# Fitting a helical minibinder to a Paenibacillus EIIA domain

A histidine on a β-strand, with a second histidine on a nearby loop and nonpolar side chains around them, marked the binding site. The target was a PTS EIIA type-1 domain-containing protein from Paenibacillus, and the binder was a helical miniprotein of 69 residues. Every structure and outcome described here came from prediction, and none from laboratory measurement.

Target sequence: MFKKMSALFRTEKQPQEQQSTTVVADEVQPSISDEILLSPMIGQLIPLSDVKDPAFAMGAMGDGIAIEPMEGKVLSPVDGVIMNTPKSKHSLFINSKNGAEILIHVGIDTVKLKGEHFNVLVHVGQQIKAGDLLIEFDLNMIKQSGYEVTTPIIITNSSNYSQIEKNEYKKVIIGEQILQLHAEV

Starting binder: MDEERREYYREILRKLIAERFGLDEEMEEFVKSLSAEQLEALVHVFDSFDKDFARFLIERYIKRFAAAQ

This is the structural model for those sequences.
Amino acid sequence: MFKKMSALFRTEKQPQEQQSTTVVADEVQPSISDEILLSPMIGQLIPLSDVKDPAFAMGAMGDGIAIEPMEGKVLSPVDGVIMNTPKSKHSLFINSKNGAEILIHVGIDTVKLKGEHFNVLVHVGQQIKAGDLLIEFDLNMIKQSGYEVTTPIIITNSSNYSQIEKNEYKKVIIGEQILQLHAEV
Amino acid sequence: MDEERREYYREILRKLIAERFGLDEEMEEFVKSLSAEQLEALVHVFDSFDKDFARFLIERYIKRFAAAQ
């Protein structure tokens, strides 16, 4: 069953996107080890449950944390590789060198901006280090357009960890620890 | 109730998959097997991202959900 479903998605994927995604994205192994995520933004840490989108808030997309940003920059929380970026430029998917699968989603419903006010500075397959600048966005223009800038930071493979340890919900600067992922009990 | 929410998201997800990827008999059985939480996550992927990025994420979530069965 699973193999047939994967083939169906590959068939839908083949016409245009398969080559670039396959070439750059296919190094990830399922083995995980302990991980520390550093804050990708300057802002206020909030519980994921406070995000105004129920799928994020209820953990349906994975466990994690959120930031109310004070500046329009996203830096890498880990060493790893950029696995994918959407055309709407509001999000990134990162595989860390320690096996964490990380989705950073700038704002709520911001896919509807279709890339306006976002600039992605990295490409699929790019090796990155913690602190590398990944996205610039115009925080004020996004808010003026009527969108929240609340930014969920989701460990999409969080079920593979024994614990996702979250820091205090306070103001953070770039480089402060926000999450610690425990691979073993 | 969890069953009402599950049926709501199942129908939405079926429609989205059928429109964008096509839906065969085995994919339909897989969609039927998902929990309400899993269905909601997959629907929100379609709502939150463009088609190509959504496909990338859906493959990863489906793989994870299948392993959890």

In the starting model, the binder's helices 3 and 4 and the loop between them lay across the target's His90, Phe93, Leu103 and His105. Helices 2 and 4 also touched the target's N-terminal segment. Each round made one or more replacements in the binder and compared the result with the parent, the best design up to that point.

## Round 1: p.Asp52Ser

Compared with the parent, p.Asp52Ser was predicted to bind about equally well. The binder's Asp52, in helix 4, had formed a salt bridge with the target's Lys87. Serine made no lasting contact, and the pose shifted. The bridge apparently contributed little, as is common when charge pairs compete with water. The parent was kept.

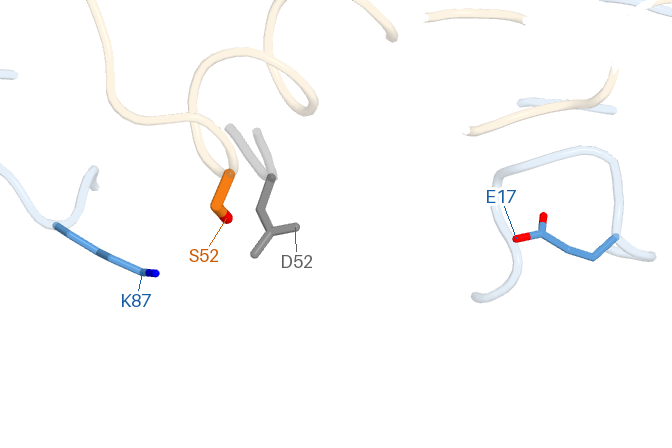
The p.Asp52Ser site, with the old side chain in gray, the new one in orange, and the target's Glu17 and Lys87 in blue. The close-ups each come from a single predicted structure, whose polar contacts are dashed; the text goes by what most predictions agree on, which may be fewer bonds.

## Round 2: p.Ala41Trp/p.Ser48Phe/p.Phe49Glu

The p.Ala41Trp/p.Ser48Phe/p.Phe49Glu variant was judged a weaker binder in the prediction. In the binder's helix 3, Trp41 extended alanine's contact with the target's Ala60 to Ala55 and Met61. Phe48 lay against the target's Lys112, and the backbone hydrogen bond from position 48 to the target's His90 was lost.

In the binder's loop, Phe49 had rested on the target's His90, Ser91, Leu103 and His105, whereas glutamate hydrogen-bonded to the two histidines. Trading an aromatic ring for a charge here may have been costly, but the replacements were not tested separately. The parent stayed.

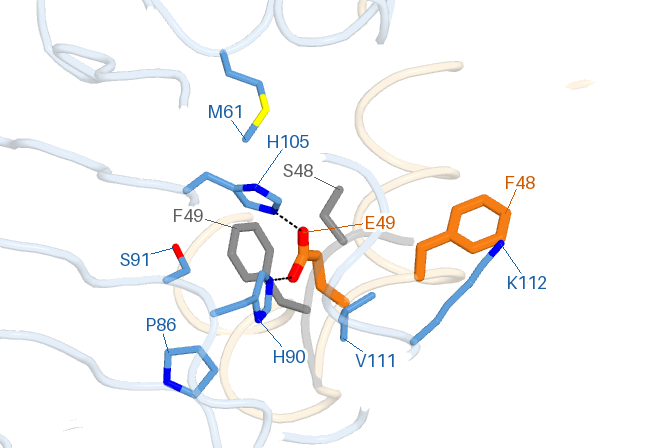
The p.Ser48Phe and p.Phe49Glu sites, with target residues including His90, His105 and Lys112.

## Round 3: p.Phe53Trp

The p.Phe53Trp complex was modelled as less tightly bound than the parent's. The binder's Phe53, in helix 4, had sat against the target's Asn84, Thr85, Pro86, Phe93 and Leu103. Tryptophan kept these partners, reached Leu92, and touched and hydrogen-bonded to Ser91. However, the pose moved, and the binder's Phe49 left the target's His90 and Ser91. The larger ring perhaps crowded a space that phenylalanine already filled, and it was not adopted.

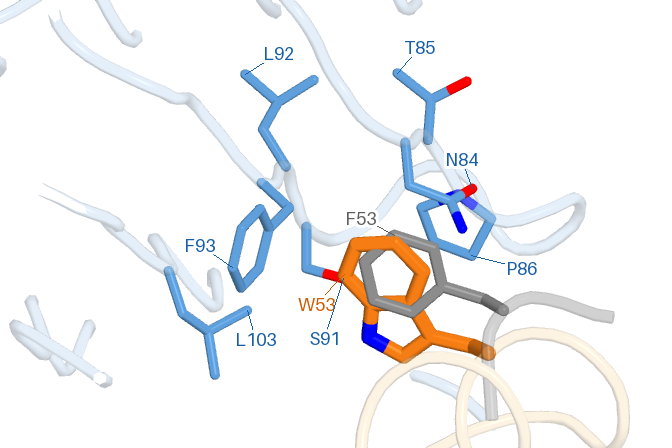
The p.Phe53Trp site among target residues including Asn84, Pro86, Ser91, Phe93 and Leu103.

## Round 4: p.Arg64Phe

What p.Arg64Phe produced was far weaker predicted binding. Late in helix 4, the binder's Arg64 had formed a salt bridge with the target's Glu101, hydrogen-bonded to the backbone of Thr156 and leaned on Asn157. The variant could not be placed reliably, so its contacts were unknown. Phenylalanine offers neither a charge nor a hydrogen-bond donor, which probably explained the loss. Arginine was retained.

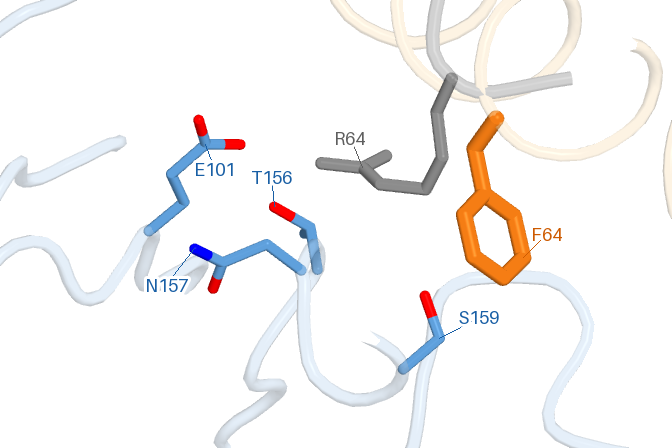
The p.Arg64Phe site, with the target's Glu101, Thr156, Asn157 and Ser159.

## Round 5: p.Arg5Lys/p.Phe56Met/p.Glu59Gln

Predicted binding after p.Arg5Lys/p.Phe56Met/p.Glu59Gln was weaker. The binder's Arg5, in helix 1, had grazed the target's Met58, and its Glu59, in helix 4, had touched the target's Phe9. Neither successor held a contact. Also in helix 4, Phe56 had covered the target's Met83, Asn84 and Phe93, but methionine missed Met83. Losing the flat ring was a plausible cause, though the combined changes and a shifted pose left this unresolved. The variant was discarded.

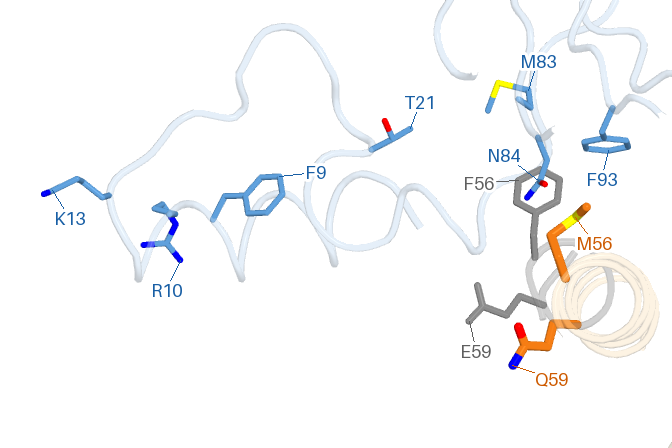
The p.Phe56Met and p.Glu59Gln sites, with target residues including Phe9, Met83, Asn84 and Phe93.

## Round 6: p.Ala41Ser/p.Asp47Gln/p.Ile62Gln

Against the parent, p.Ala41Ser/p.Asp47Gln/p.Ile62Gln came out roughly equivalent in predicted binding. In the binder's helix 3, Ser41 only brushed the target's Pro54, Ala55 and Ala60, where alanine had rested on Ala60. Gln47, like aspartate, just reached the target's Val111. In helix 4, Gln62 gave up isoleucine's contacts with the target's Met5 and Phe9. These contacts seemed dispensable, unless the accompanying shift in pose compensated for them. The parent was unchanged.

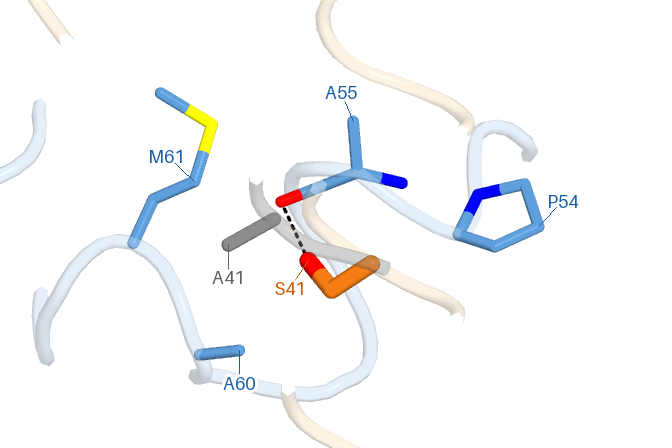
The p.Ala41Ser site, with the target's Pro54, Ala55, Ala60 and Met61.

## Round 7: p.Phe56Asn

When the p.Phe56Asn variant was assessed, its predicted binding fell far below the parent's. The binder lost the ring that had covered the target's Met83, Asn84 and Phe93, and no trustworthy arrangement of the complex emerged. A short polar amide was presumably a poor substitute on this partly nonpolar patch. Phenylalanine remained.

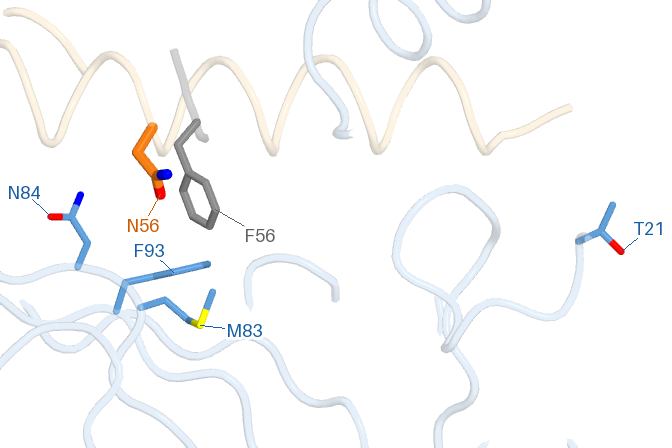
The p.Phe56Asn site, with target residues including Met83, Asn84 and Phe93.

## Round 8: p.Phe21Leu/p.Asp47Asn/p.Ile62Thr

The p.Phe21Leu/p.Asp47Asn/p.Ile62Thr variant was computed to hold the target less tightly. The binder's position 21, in helix 1, had no stable target contact with either side chain, and Asn47 still only skimmed the target's Val111. Thr62 lost the target's Met5 and Phe9, but so had Gln62 in round 6 without a net penalty. The pose shifted, and the binder's Tyr61 and Arg64 stopped packing against the target's Met61 and Asn157, respectively. The contacts did not reveal which replacement was responsible, and none was kept.

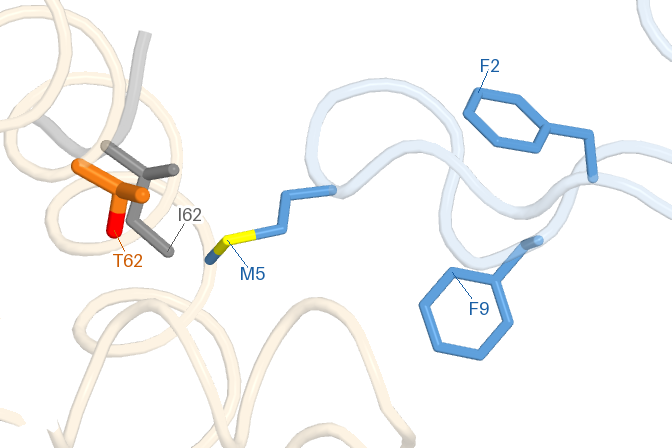
The p.Ile62Thr site, with the target's Phe2, Met5 and Phe9.

## Round 9: p.Ala66Asp

The predicted effect of p.Ala66Asp was to weaken binding. Near the end of helix 4, the binder's Ala66 had touched the target's Phe2, while aspartate found no steady partner. In the altered pose, the binder's Phe49 also left the target's His90 and Ser91. Aspartate suits neither a nonpolar contact nor the C-terminal end of a helix, and either mismatch could have mattered. Alanine was kept.

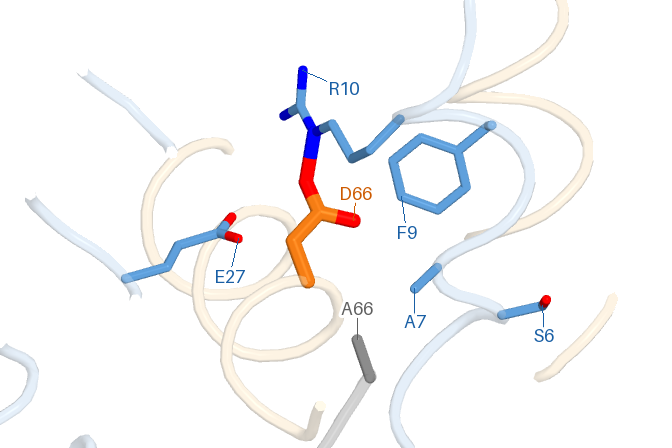
The p.Ala66Asp site, with the old binder laid onto the new pose and target residues including Ser6, Ala7, Phe9 and Arg10.

## Round 10: p.Leu42Trp

Binding after p.Leu42Trp was predicted to be stronger. The binder's Leu42, in helix 3, had made no consistent target contact, but tryptophan reached the target's Met61. An indole ring against a flexible methionine is a favorable nonpolar pairing and may have supplied the gain. The pose also adjusted: the binder's Ala41 moved from the target's Ala60 to Met58, and its Ser48 hydrogen-bonded to the target's Asp53. This variant became the parent.

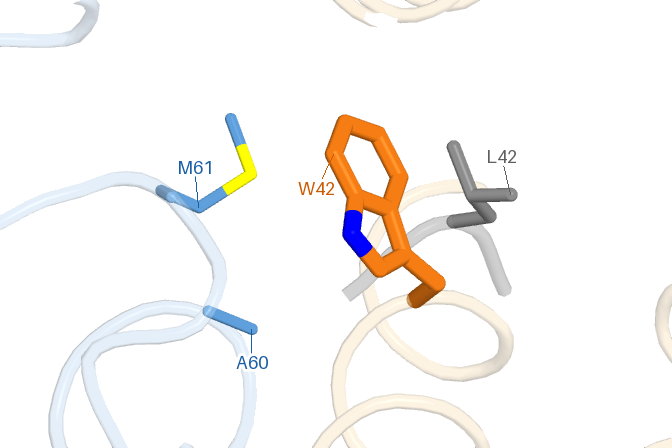
The p.Leu42Trp site, with the target's Ala60 and Met61.

## Round 11: p.Phe56Asp

Set against the new parent, p.Phe56Asp was weaker in predicted binding. Aspartate hydrogen-bonded to the target's Asn84 but gave up the ring's packing on Met83, Asn84 and Phe93. As the pose changed, the binder's Trp42 left the target's Met61, and its Arg60 lost a salt bridge to the target's Glu101. As with asparagine, a small polar group seemed unable to replace the aromatic surface. The parent was retained.

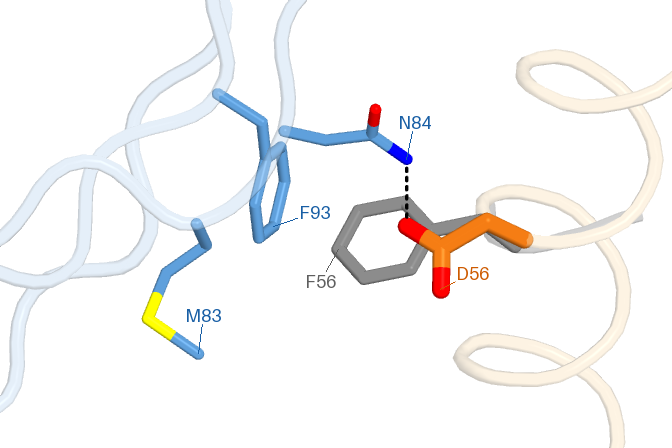
The p.Phe56Asp site, with the target's Met83, Asn84 and Phe93.

## Round 12: p.Ser48Gln

The p.Ser48Gln variant was judged to have better predicted binding than the parent. At the end of helix 3, the binder's Ser48 had hydrogen-bonded to the target's Asp53 and, through its own backbone, to His90 and His105. Glutamine preserved these bonds, added others to the side chain and backbone of the target's Asp109, and packed against the target's Phe56 and His105.

The longer amide probably reached polar partners that serine could not. The gain came even though the binder's Trp42 lost its contact with the target's Met61. Gln48 was carried forward alongside Trp42.

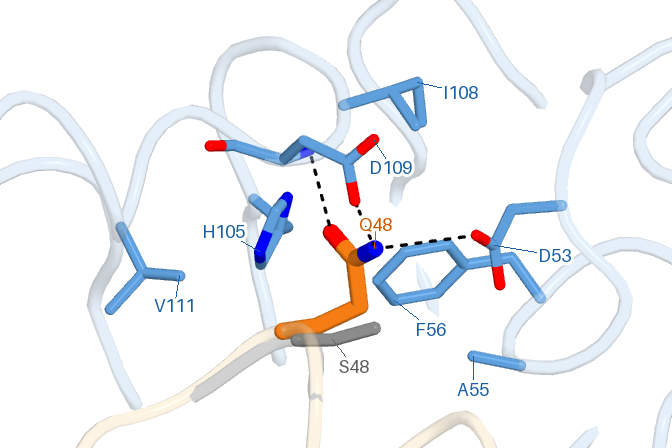
The p.Ser48Gln site, with target residues including Asp53, Phe56, His105 and Asp109.

## Round 13: p.Phe56Met

The complex carrying p.Phe56Met was predicted to be less tightly bound. Tested alone this time, methionine again touched the target's Asn84 and Phe93 but not Met83. The binder's Tyr61 also lost its hydrogen bond to the backbone of the target's Met61. Together with the asparagine and aspartate results, this suggested that the binder's position 56 needed a broad, rigid ring as well as nonpolar character. The parent stood.

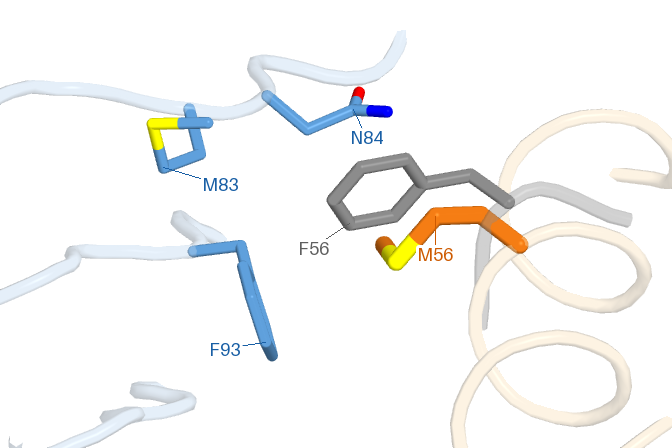
The p.Phe56Met site, with the target's Met83, Asn84 and Phe93.

## Round 14: p.Asp47Glu

What p.Asp47Glu yielded was essentially unaltered predicted binding. The binder's Asp47 had made glancing contact with the target's Asp109 and Val111, and glutamate grazed only Val111. Lengthening an acidic side chain at the rim apparently mattered little, and aspartate stayed.

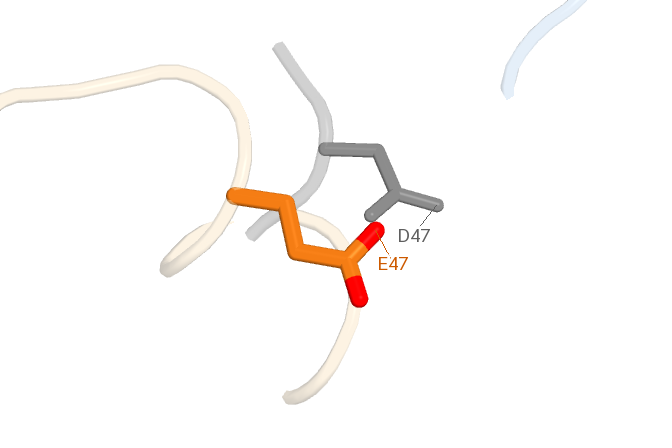
The p.Asp47Glu site, with no target residue close enough to be drawn.

## Round 15: p.Ala41Gly/p.Arg60Ile/p.Tyr61His

Modelled binding after p.Ala41Gly/p.Arg60Ile/p.Tyr61His was stronger. The binder's Gly41 only skimmed the target's Pro54, Ala55, Met58 and Ala60, where alanine had rested on Met58. In helix 4, Ile60 kept arginine's packing on the target's Phe93 but gave up the salt bridge to Glu101. The binder's His61, like tyrosine, touched the target's Met61 and Thr156 and hydrogen-bonded to the Met61 backbone.

Meanwhile, the binder's Trp42 settled onto the target's Ala60 and Met61 and hydrogen-bonded to the Ala60 backbone. Glycine may have made room for this, and isoleucine may have suited the target's Phe93, but no single replacement could be credited. All three entered the new parent.

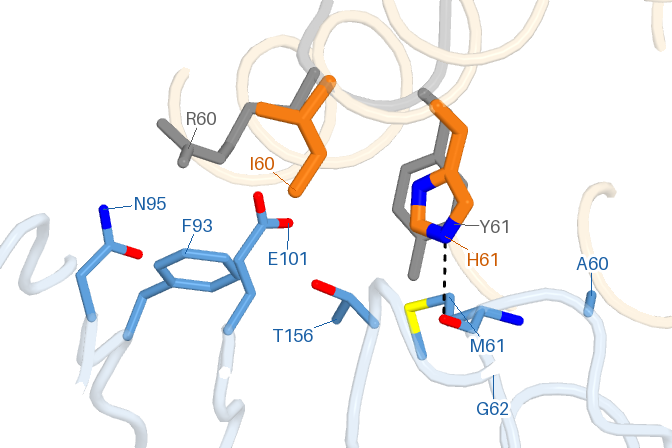
The p.Arg60Ile and p.Tyr61His sites, with target residues including Met61, Phe93, Glu101 and Thr156.

## Round 16: p.Ile60Asn

Relative to the parent, p.Ile60Asn was expected to bind more weakly. Asparagine exchanged packing on the target's Phe93 for a hydrogen bond to Glu101. The neighboring binder residue, His61, lost its hold on the target's Met61 and Thr156. Both arginine and isoleucine had laid aliphatic carbons against the target's Phe93, which suggested that this packing mattered more than a polar link to Glu101. Isoleucine was retained.

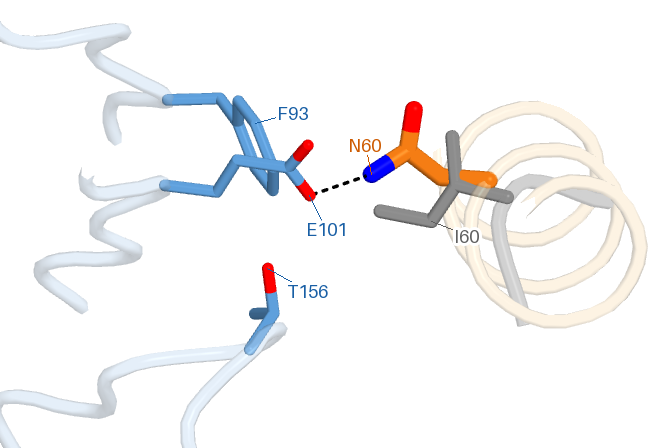
The p.Ile60Asn site, with the target's Phe93, Glu101 and Thr156.

## Round 17: p.Arg20His

The p.Arg20His variant was assessed as about equal to the parent in predicted binding. Neither side chain at this position in the binder's helix 1 engaged the target steadily, which was consistent with the lack of effect. The parent was kept.

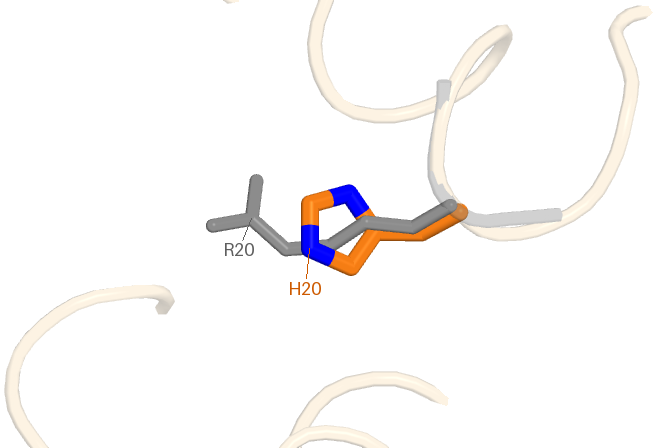
The p.Arg20His site, with the old binder laid onto the new pose and no target residue near enough to be drawn.

## The resulting design

The best design was the parent established in round 15, which differed from the start by p.Ala41Gly/p.Leu42Trp/p.Ser48Gln/p.Arg60Ile/p.Tyr61His. Its predicted binding was far stronger than the starting binder's, and its interface was modelled with confidence.

Final binder: MDEERREYYREILRKLIAERFGLDEEMEEFVKSLSAEQLEGWVHVFDQFDKDFARFLIEIHIKRFAAAQ

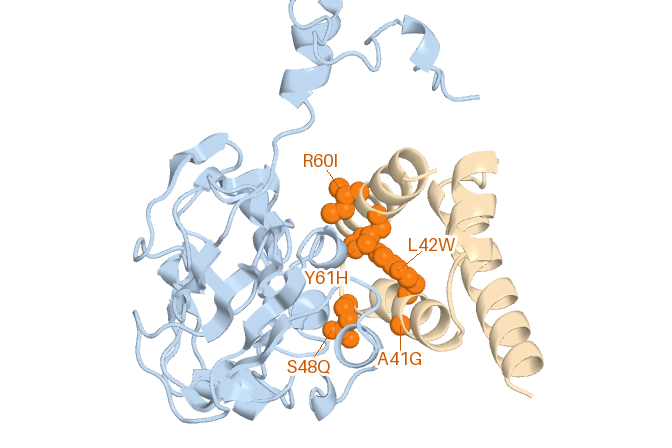
The whole final complex, with the target in pale blue, the binder in pale orange and the side chains that differ from the start as orange spheres.

## What the target wanted from a binder

The predictions favored an interface carried by helix 3, helix 4 and their connecting loop. At its nonpolar center, the binder's Phe49 lay on the target's Met61, Leu103 and His105, while its Phe53, Phe56 and Leu57 covered the patch formed by the target's Asn84, Pro86, Phe93 and Leu103. The binder's position 60 did best with an aliphatic side chain against the target's Phe93, and position 42 with tryptophan near the target's Ala60 and Met61.

Polar groups were favored where they also met the target's backbone. The binder's Gln48 engaged the target's Asp53, Asp109 and both histidines, and its Arg64 bridged to the target's Glu101 while bonding to the Thr156 backbone. Both tyrosine and histidine at binder position 61 could donate a hydrogen bond to the backbone of the target's Met61.

The binder's positions 20, 47 and 52 tolerated the changes tried singly, and the final interface did not include the target's N-terminal segment. The predictions argued against enlarging the binder's Phe53, replacing its Arg64 with a nonpolar ring, placing aspartate at 66, and removing the ring at 56. Above all, they disfavored giving up packing on the target's Phe93 for a short polar side chain, even one that gained a hydrogen bond.